Researcher: The target is an RNA polymerase sigma-70 region 2 domain-containing protein from Bacillota.

Its sequence: MIMYMSLIDNEDDKIKFEDIYGKYKKMMFWIANQILNDERDIEEVVQDSFIKIIRNLDKIEKINSKKTKSFISIIVKNTAIE

The starting nanobody, numbered sequentially: QVQLVESGGGLVQAGGSLRLSCAASGSSFSIELAGWYRQAPGKQREVVATSFGGGFTIYADSVKGRFTISRDNDKNTVDLQMNNLKPEDTADYYCRALGEIDIGDFDDYWGQGTQVTVSS

The predicted pose of the binder on its target:
Amino acid sequence: MIMYMSLIDNEDDKIKFEDIYGKYKKMMFWIANQILNDERDIEEVVQDSFIKIIRNLDKIEKINSKKTKSFISIIVKNTAIE
Amino acid sequence: QVQLVESGGGLVQAGGSLRLSCAASGSSFSIELAGWYRQAPGKQREVVATSFGGGFTIYADSVKGRFTISRDNDKNTVDLQMNNLKPEDTADYYCRALGEIDIGDFDDYWGQGTQVTVSS
């Protein structure tokens, strides 16, 4: 958690990311676990996915929306395939 | 309490079809993400099919083109249509779902399993 906050300069973005992290962490692990079996690979994919989310925070308008759930799902799926 | 209940398993000849259904019970639970797993005797459990948000699906290579995962939002169910079944598909099949009880409150659920036996 502290590592992610060091990548974010804006206080409003830190609040936004903290909300996203709390809401979606479990969903992201679930998605990664559908593609990968090794726990370390899953943890790495989830971490890399959060970094991608940080880089794209401005594209998330409503945190709790179908559009946002789909966006996050795509990021995790694509990261797990990589 | 929320429970996932599988149905539709049984004995079928090779080349046949079965439709598995997974129903979620519980007044407030909605299926957000869902998948089917299977475990053959003496083997590790494997993912068969997954339905992601945004309409994405992923299938194990061994079932592509033969199995189709689908949802019915009205019934809060997730189905697996299995066509052109092979003896290698013999396994216990399990439903797994990630459901949203409250906004941002996701929980992971497993069904009890249903047996599929494919005879040659």
């Amino acid at each position: 958690m502290i590592m992610y906050m060091s990548l974010i300069d804006n206080e409003d973005d830190k609040i936004k990311f903290e909300d996203i992290y709390g809401k979606y962490k479990k969903m992201m692990f679930w998605i990664a676990n559908q593609i990968l079996n090794d726990e370390r690979d899953i943890e790495e994919v989830v971490q890399d996915s959060f970094i991608k989310i940080i880089r794209n925070l401005d594209k998330i308008e409503k945190i709790n929306s179908k559009k946002t759930k789909s966006f996050i799902s795509i990021i995790v799926k694509n990261t797990a395939i990589e | 309490q929320v429970q996932l209940v599988e149905s539709g398993g049984g004995l079928v000849q090779a080349g046949g079809s079965l439709r598995l259904s997974c129903a979620a019970s519980g007044s407030s639970f909605s299926i957000e993400l869902a998948g089917w797993y299977r475990q053959a005797p003496g083997k590790q459990r494997e993912v068969v099919a997954t339905s992601f948000g945004g309409g994405f699906t992923i299938y194990a290579d061994s079932v592509k083109g033969r199995f189709t995962i689908s949802r019915d939002n009205d019934k809060n169910t997730v189905d697996l249509q299995m066509n052109n079944l092979k003896p290698e598909d013999t396994a216990d099949y399990y439903c797994r779902a990630l459901g949203e009880i409250d906004i941002g409150d996701f929980d992971d659920y497993w069904g009890q399993g249903t047996q599929v036996t494919v005879s040659s």

Modeller: All structures and outcomes here are computed predictions, untested by experiment.

Researcher: The binder's Leu98, in CDR3, rests against the target's Met27 and Trp30. What happens to binding with L98V?

Modeller: Predicted binding gets much weaker, so the starting design remains our reference, the best so far. No reliable binding pose emerges. Valine may be too short to fill that hydrophobic space.

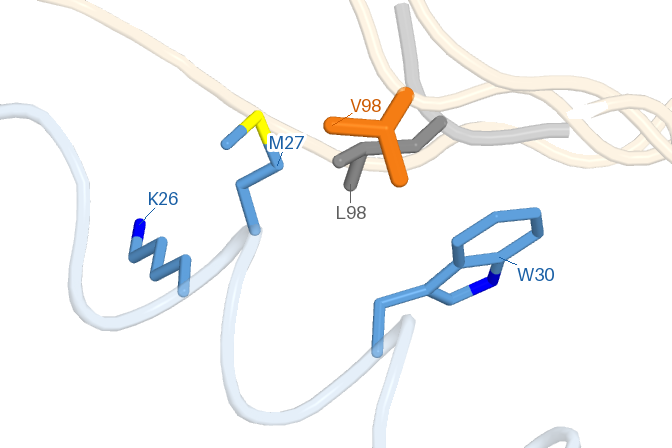
L98V beside the target's Lys26, Met27 and Trp30, with the old side chain gray, the new one orange and target residues blue. In every panel, a dashed line is a polar contact in that particular model; a bond that most other predictions lack is treated as absent in the text.

Researcher: In CDR3, Glu100 forms a salt bridge with target Lys69, and Ile103 touches target Asn64. Is the E100Y, I103N mutant worth synthesizing for tighter binding?

Modeller: No, it is predicted to bind worse, and the reference stays. Its placement is uncertain. Losing either the charge pair or the nonpolar contact could be responsible.

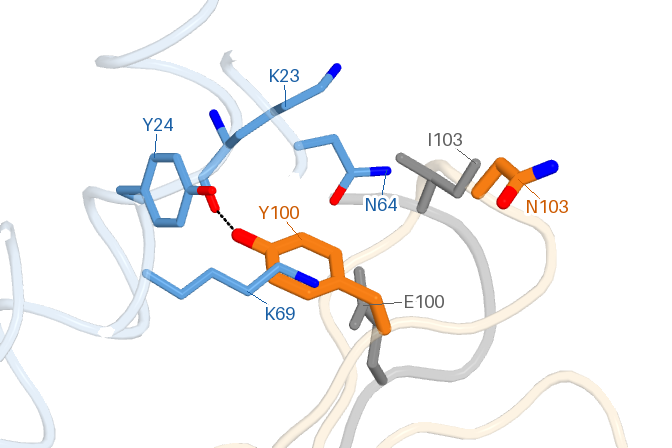
E100Y and I103N with target Lys23, Tyr24, Asn64 and Lys69.

Researcher: Gly35 in CDR1 only grazes the target's Trp30. What would you anticipate from G35A?

Modeller: A predicted improvement, making this the new reference. Ala35 packs against Trp30, although framework Val47 loses contact with target Gln34. The added methyl probably fills a small gap beside the indole ring.

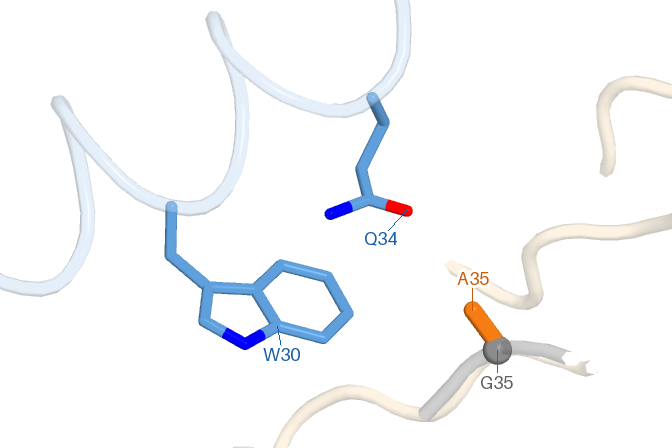
G35A with target Trp30 and Gln34.

Researcher: Glu32 in CDR1 lies against target Lys69 and pairs with its charge, while Ala35 touches target Trp30. Is E32D with A35G a help, a hindrance or neither?

Modeller: A hindrance in the predictions, so we keep the reference. Asp32 retains the salt bridge without the packing, and Gly35 has no stable contact. The binder's Arg96 loses a hydrogen bond to target Asn33, while its Phe106 gains packing on target Lys26. Both substitutions remove carbon from the interface, and either could matter.

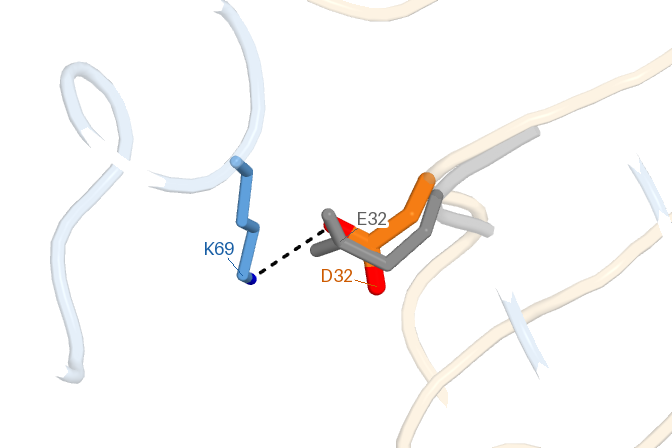
E32D with target Lys69.

Researcher: Take that same Glu32, paired with target Lys69. Is E32N alone a stronger binder than the reference, or a weaker one?

Modeller: A weaker one, as modelled, and it is dropped. Asn32 scarcely reaches Lys69, and the binder's Phe52 loses contact with target Gln34. A shorter, neutral side chain presumably offers the lysine too little.

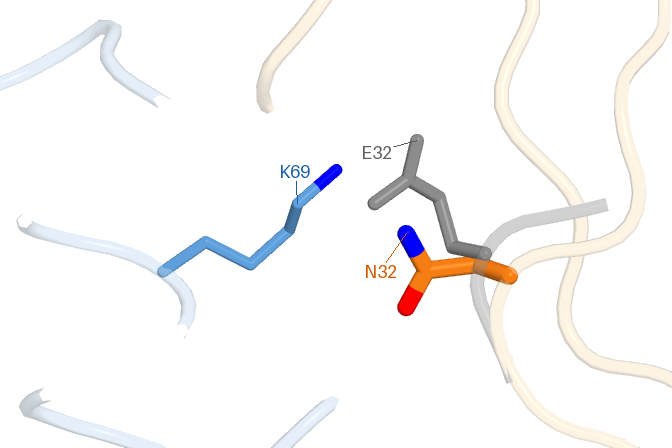
E32N with target Lys69.

Researcher: Leu98 sits on target Met27 and Trp30, and Asp107 in CDR3 forms a salt bridge with target Lys26. Claim: L98I with D107G binds better. Agree or disagree?

Modeller: Disagree; predicted binding is about equal, and the reference stands. Ile98 keeps both contacts and adds Lys26. Gly107 gives up the salt bridge, and Arg96 loses its bond to target Asn33. Isoleucine seems an adequate match for leucine's size and hydrophobicity, though a gain and a loss could be cancelling.

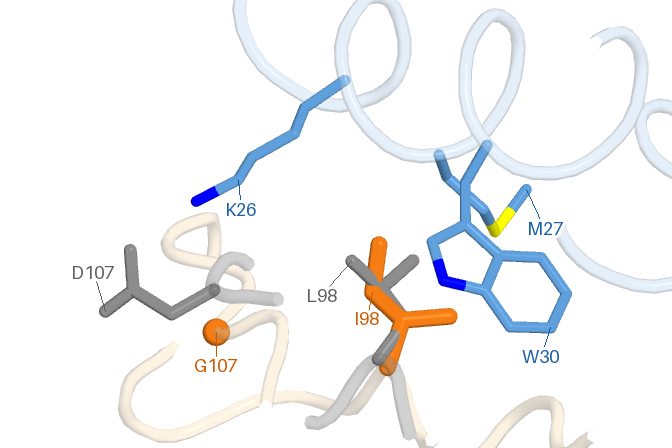
L98I and D107G with target Lys26, Met27 and Trp30.

Researcher: Gly53 in CDR2 brushes target Ser70. Arg96 in CDR3 packs against target Trp30 and hydrogen-bonds to Asn33. How does binding respond to G53L with R96W?

Modeller: It is predicted to weaken sharply, so neither is kept. There is no trustworthy pose to inspect. Leucine may crowd a spot that suits glycine, or tryptophan may fit poorly where the flexible arginine lay.

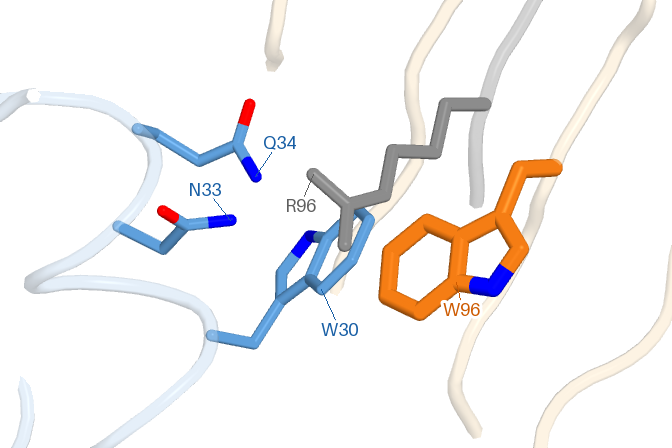
R96W with target Trp30, Asn33 and Gln34.

Researcher: Phe52 in CDR2 contacts the target's Ile31 and Gln34. Would F52M be worth making?

Modeller: Probably not; computed binding looks unchanged, and the reference holds. Met52 keeps Ile31 and trades Gln34 for target Lys77. A flexible hydrophobic chain apparently serves as well as the ring.

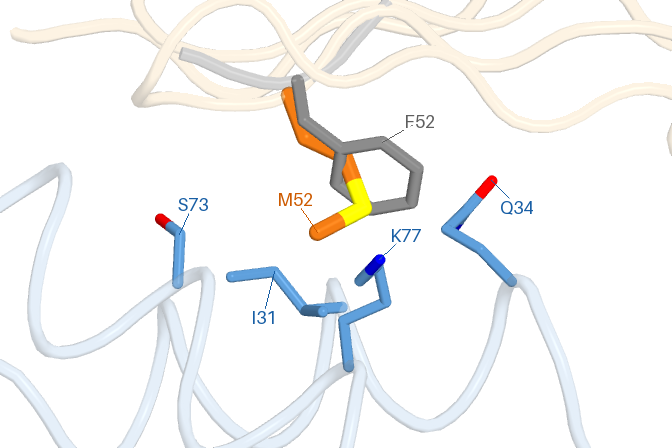
F52M with target Ile31, Gln34, Ser73 and Lys77.

Researcher: Glu32 pairs with target Lys69, and Leu98 covers target Met27 and Trp30. What would you expect from E32D with L98G?

Modeller: A decline in predicted binding, so we move on without them. Asp32 keeps the salt bridge, but Gly98 hardly touches Trp30. The binder's Phe106 gains packing on target Lys26 and Trp30 while losing Tyr24 and its backbone hydrogen bond to Lys26. Ile103 leaves target Asn64. CDR3 may be rearranging around the space leucine vacates, though Asp32 could contribute.

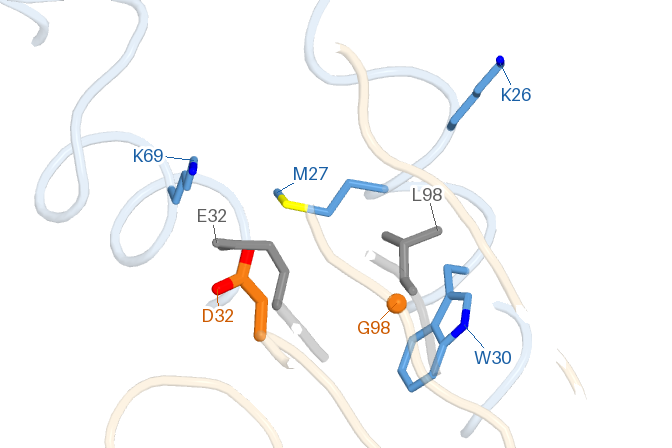
L98G and E32D with target Lys26, Met27, Trp30 and Lys69.

Researcher: Near Leu98 and its target partners Met27 and Trp30, CDR3's Phe106 packs against target Tyr24 and Met27, its backbone bonding to Lys26. What is your verdict on L98H with F106Y?

Modeller: A major hindrance to predicted binding, leaving the reference in place. The mutant has no convincing pose. Both substitutions bring polar groups to a largely hydrophobic patch, but this pair cannot separate their effects.

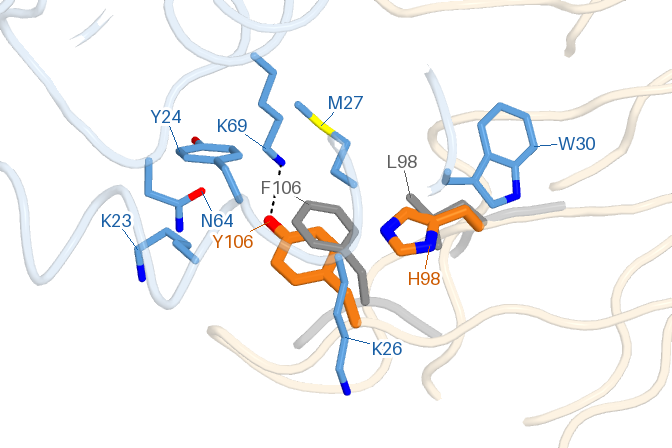
F106Y and L98H with target Lys23, Tyr24, Lys26, Met27, Trp30, Asn64 and Lys69.

Researcher: Phe106 has those same contacts, and Asp107 pairs with target Lys26. Is F106Y with D107E stronger or weaker than the reference?

Modeller: Stronger, by prediction, and it becomes the reference. Tyr106 keeps the backbone bond but loses the packing on Tyr24 and Met27, while Glu107 keeps the salt bridge. These contacts don't explain the gain. Since tyrosine is tolerated here, histidine looks the likelier problem in the previous mutant.

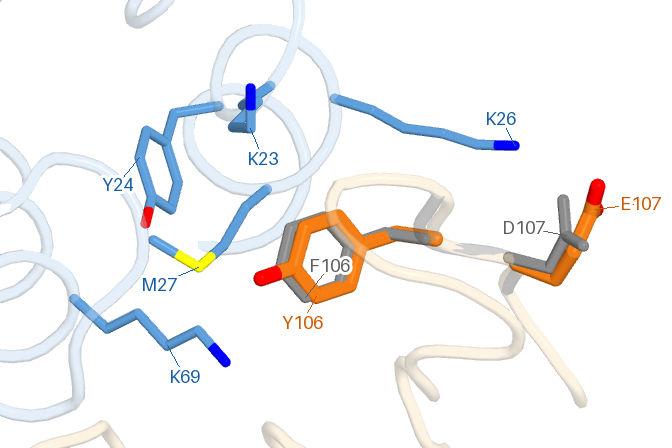
F106Y and D107E with target Lys23, Tyr24, Lys26, Met27 and Lys69.

Researcher: Leu98 still touches target Met27 and Trp30, and Glu100 pairs with target Lys69. Suppose I claim L98F with E100D binds better. Do you agree?

Modeller: No, it is predicted to bind far worse, and both are discarded. Phe98 contacts Met27, Trp30 and also Lys26, but Asp100 finds no lasting partner. Aspartate may be too short for Lys69, or the ring may fit awkwardly despite its contacts.

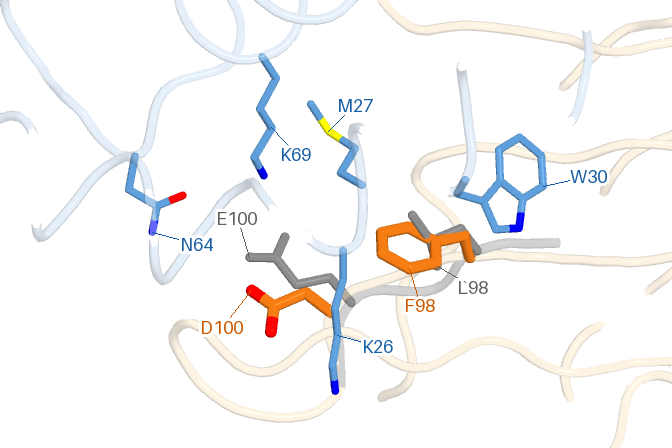
L98F and E100D with target Lys26, Met27, Trp30, Asn64 and Lys69.

Researcher: Ala35 rests against target Trp30. What happens with A35G by itself?

Modeller: Modelled binding gets weaker, so alanine stays. Gly35 makes only glancing contact with Trp30. This reversal supports the idea that a single methyl usefully fills that gap.

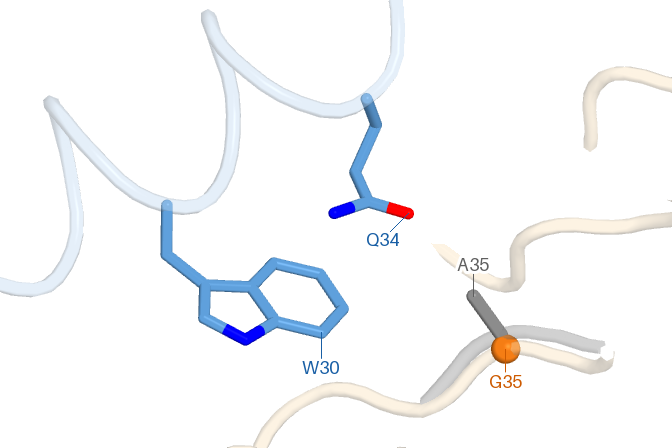
A35G with target Trp30 and Gln34.

Researcher: Back to Leu98, on target Met27 and Trp30, and Glu100, paired with target Lys69. Is L98A with E100N worth synthesizing?

Modeller: No, predicted binding is much worse, and the reference is unchanged. Ala98 reaches only Trp30, and Asn100 holds no stable contact. Glu32 also loses its packing on Lys69, Ile103 leaves target Asn64, and Tyr106 loses its backbone bond to target Lys26. Removing hydrophobic bulk and a charge together probably loosens CDR3.

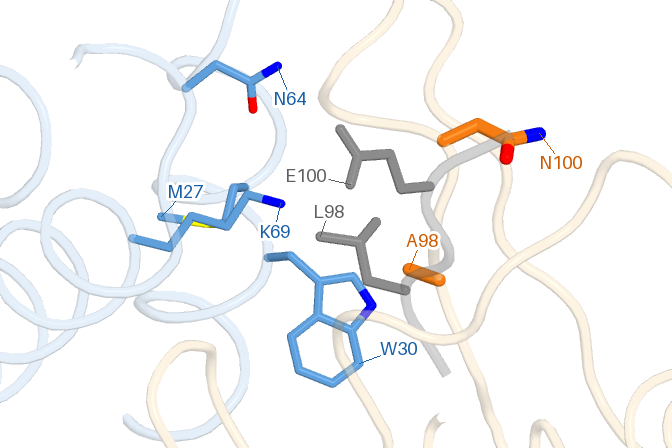
L98A and E100N with target Met27, Trp30, Asn64 and Lys69.

Researcher: In CDR3, Asp105 has no regular target partner, and Tyr106 bonds through its backbone to target Lys26. What do you anticipate for D105P with Y106F?

Modeller: An improvement in computed binding, giving a new reference. Pro105 also stays off the target. Phe106 keeps the backbone bond and packs against target Lys23, Tyr24, Met27 and Lys69. Lys23 gains a salt bridge from Glu100 and a backbone hydrogen bond from Gly104, while Glu107 loses its bridge to Lys26. Proline may stiffen the loop in a shape that seats the ring well, but neither substitution can take sole credit.

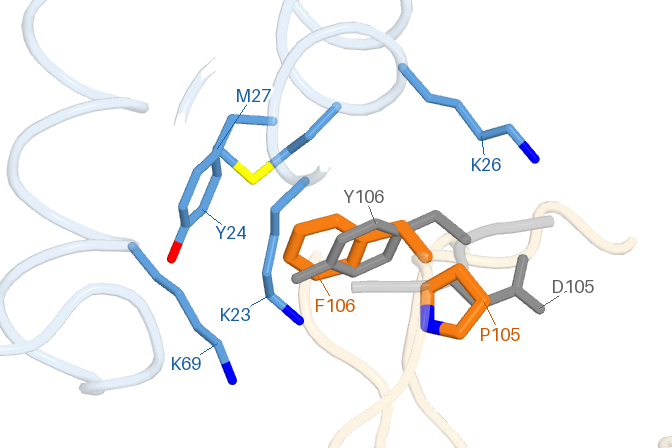
Y106F and D105P with target Lys23, Tyr24, Lys26, Met27 and Lys69.

Researcher: Ile103 leans on target Asn64. Does I103V help or hinder?

Modeller: Neither, really, in the predictions, so isoleucine stays. Val103 makes the same contact with this target loop, suggesting that the extra carbon contributes little.

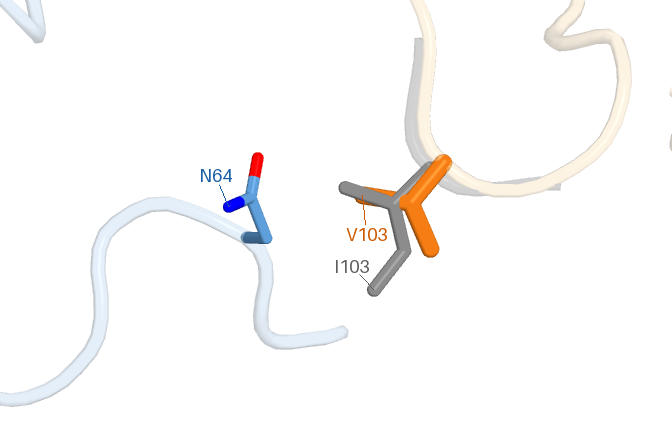
I103V with target Asn64.

Researcher: Gly54 in CDR2 just skims target Ser70. Is G54Q the stronger binder or the weaker?

Modeller: Neither; it is predicted to bind equivalently and isn't adopted. Gln54 packs against Ser70 and hydrogen-bonds to it, but the binder's Phe56 loses target Ile74. The polar gain may merely offset the hydrophobic loss.

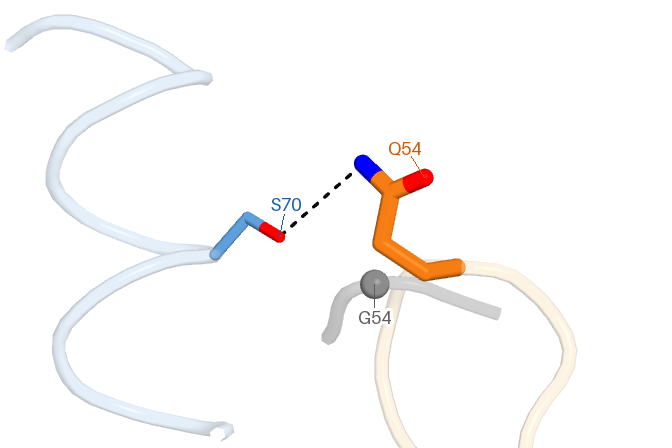
G54Q with target Ser70.

Researcher: Phe52 now contacts target Ile31, Gln34 and Ile35, while Gly54 skims target Ser70. Claim: F52M with G54Y beats the reference. Agree?

Modeller: Agree, it is predicted to bind better and takes over as the reference. Met52 touches Ile31 and Lys77. Tyr54 lies across target Ser70, Ser73 and Ile74, the last of which Phe56 gives up. F52M alone was neutral earlier, so the ring covering this helix is the likelier contributor, though the two may cooperate.

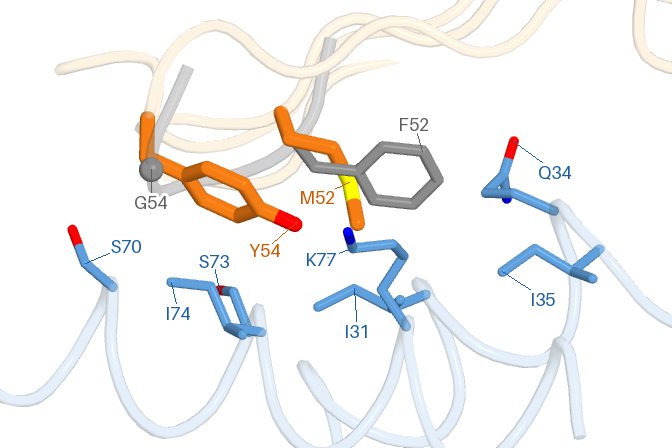
F52M and G54Y with target Ile31, Gln34, Ile35, Ser70, Ser73, Ile74 and Lys77.

Researcher: The binder's Ala34, in CDR1, is in only faint contact with target Trp30. What does A34W do to binding?

Modeller: Predicted binding improves, and the substitution is kept. Trp34 itself still hardly touches Trp30. Met52 gains target Ser73 and Glu107 regains its salt bridge to target Lys26, while Glu32 loses its bridge to target Lys69 and Leu33 loses target Met27. The contacts give no clear explanation, though the bulky ring might reposition the binder's loops.

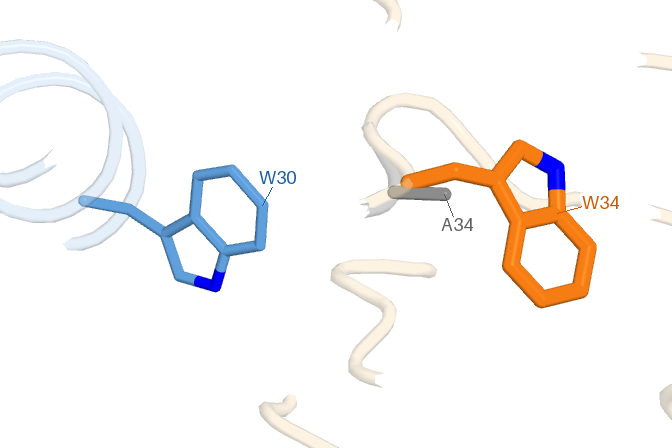
A34W with target Trp30.

Researcher: Which design is best overall?

Modeller: That last mutant, carrying A34W, G35A, F52M, G54Y, D105P and D107E. It has a confidently modelled interface and is predicted to bind far better than the start.

Its sequence: QVQLVESGGGLVQAGGSLRLSCAASGSSFSIELWAWYRQAPGKQREVVATSMGYGFTIYADSVKGRFTISRDNDKNTVDLQMNNLKPEDTADYYCRALGEIDIGPFEDYWGQGTQVTVSS

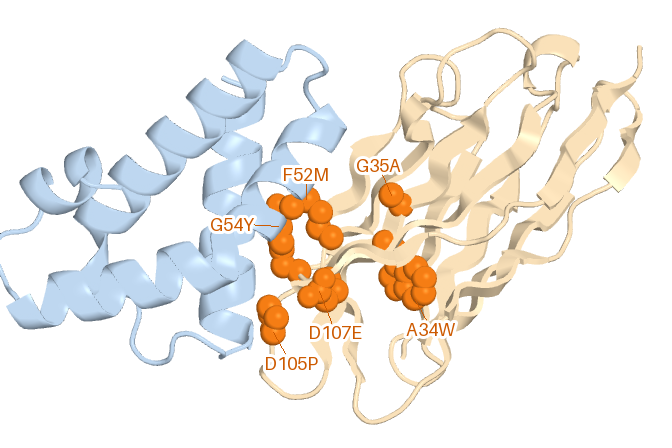
The final complex, with the target pale blue, the binder pale orange and side chains that differ from the start as orange spheres.

Researcher: What does this target want from a binder?

Modeller: The predictions favor close packing around the target's Met27, Trp30 and Ile31. The binder supplies Leu33, Ala35, Arg96 and Leu98, with Asp108 hydrogen-bonding to Trp30. Position 35 prefers alanine to glycine. Position 98 appears to need leucine or perhaps isoleucine: every mutant with a smaller or ring-bearing residue there fares worse, though only valine appears alone.

On one side, Phe106 covers target Tyr24 and Met27, in a loop that does well with Pro105. On the other, Tyr54 lies across target Ser70, Ser73 and Ile74, next to a hydrophobic residue at 52. Tyr37 and Thr50 hydrogen-bond to target Gln34, and Trp34 in the binder seems to help indirectly.

For the target's lysines, the predictions favor glutamates: Glu100 for Lys23 and Lys69, Glu32 against Lys69, and Glu107 for Lys26, though that last pairing seems less essential. They argue against shortening or neutralizing Glu32 or Glu100, and against adding bulk at 53 and 96 together, with the caution that most of those substitutions come in pairs.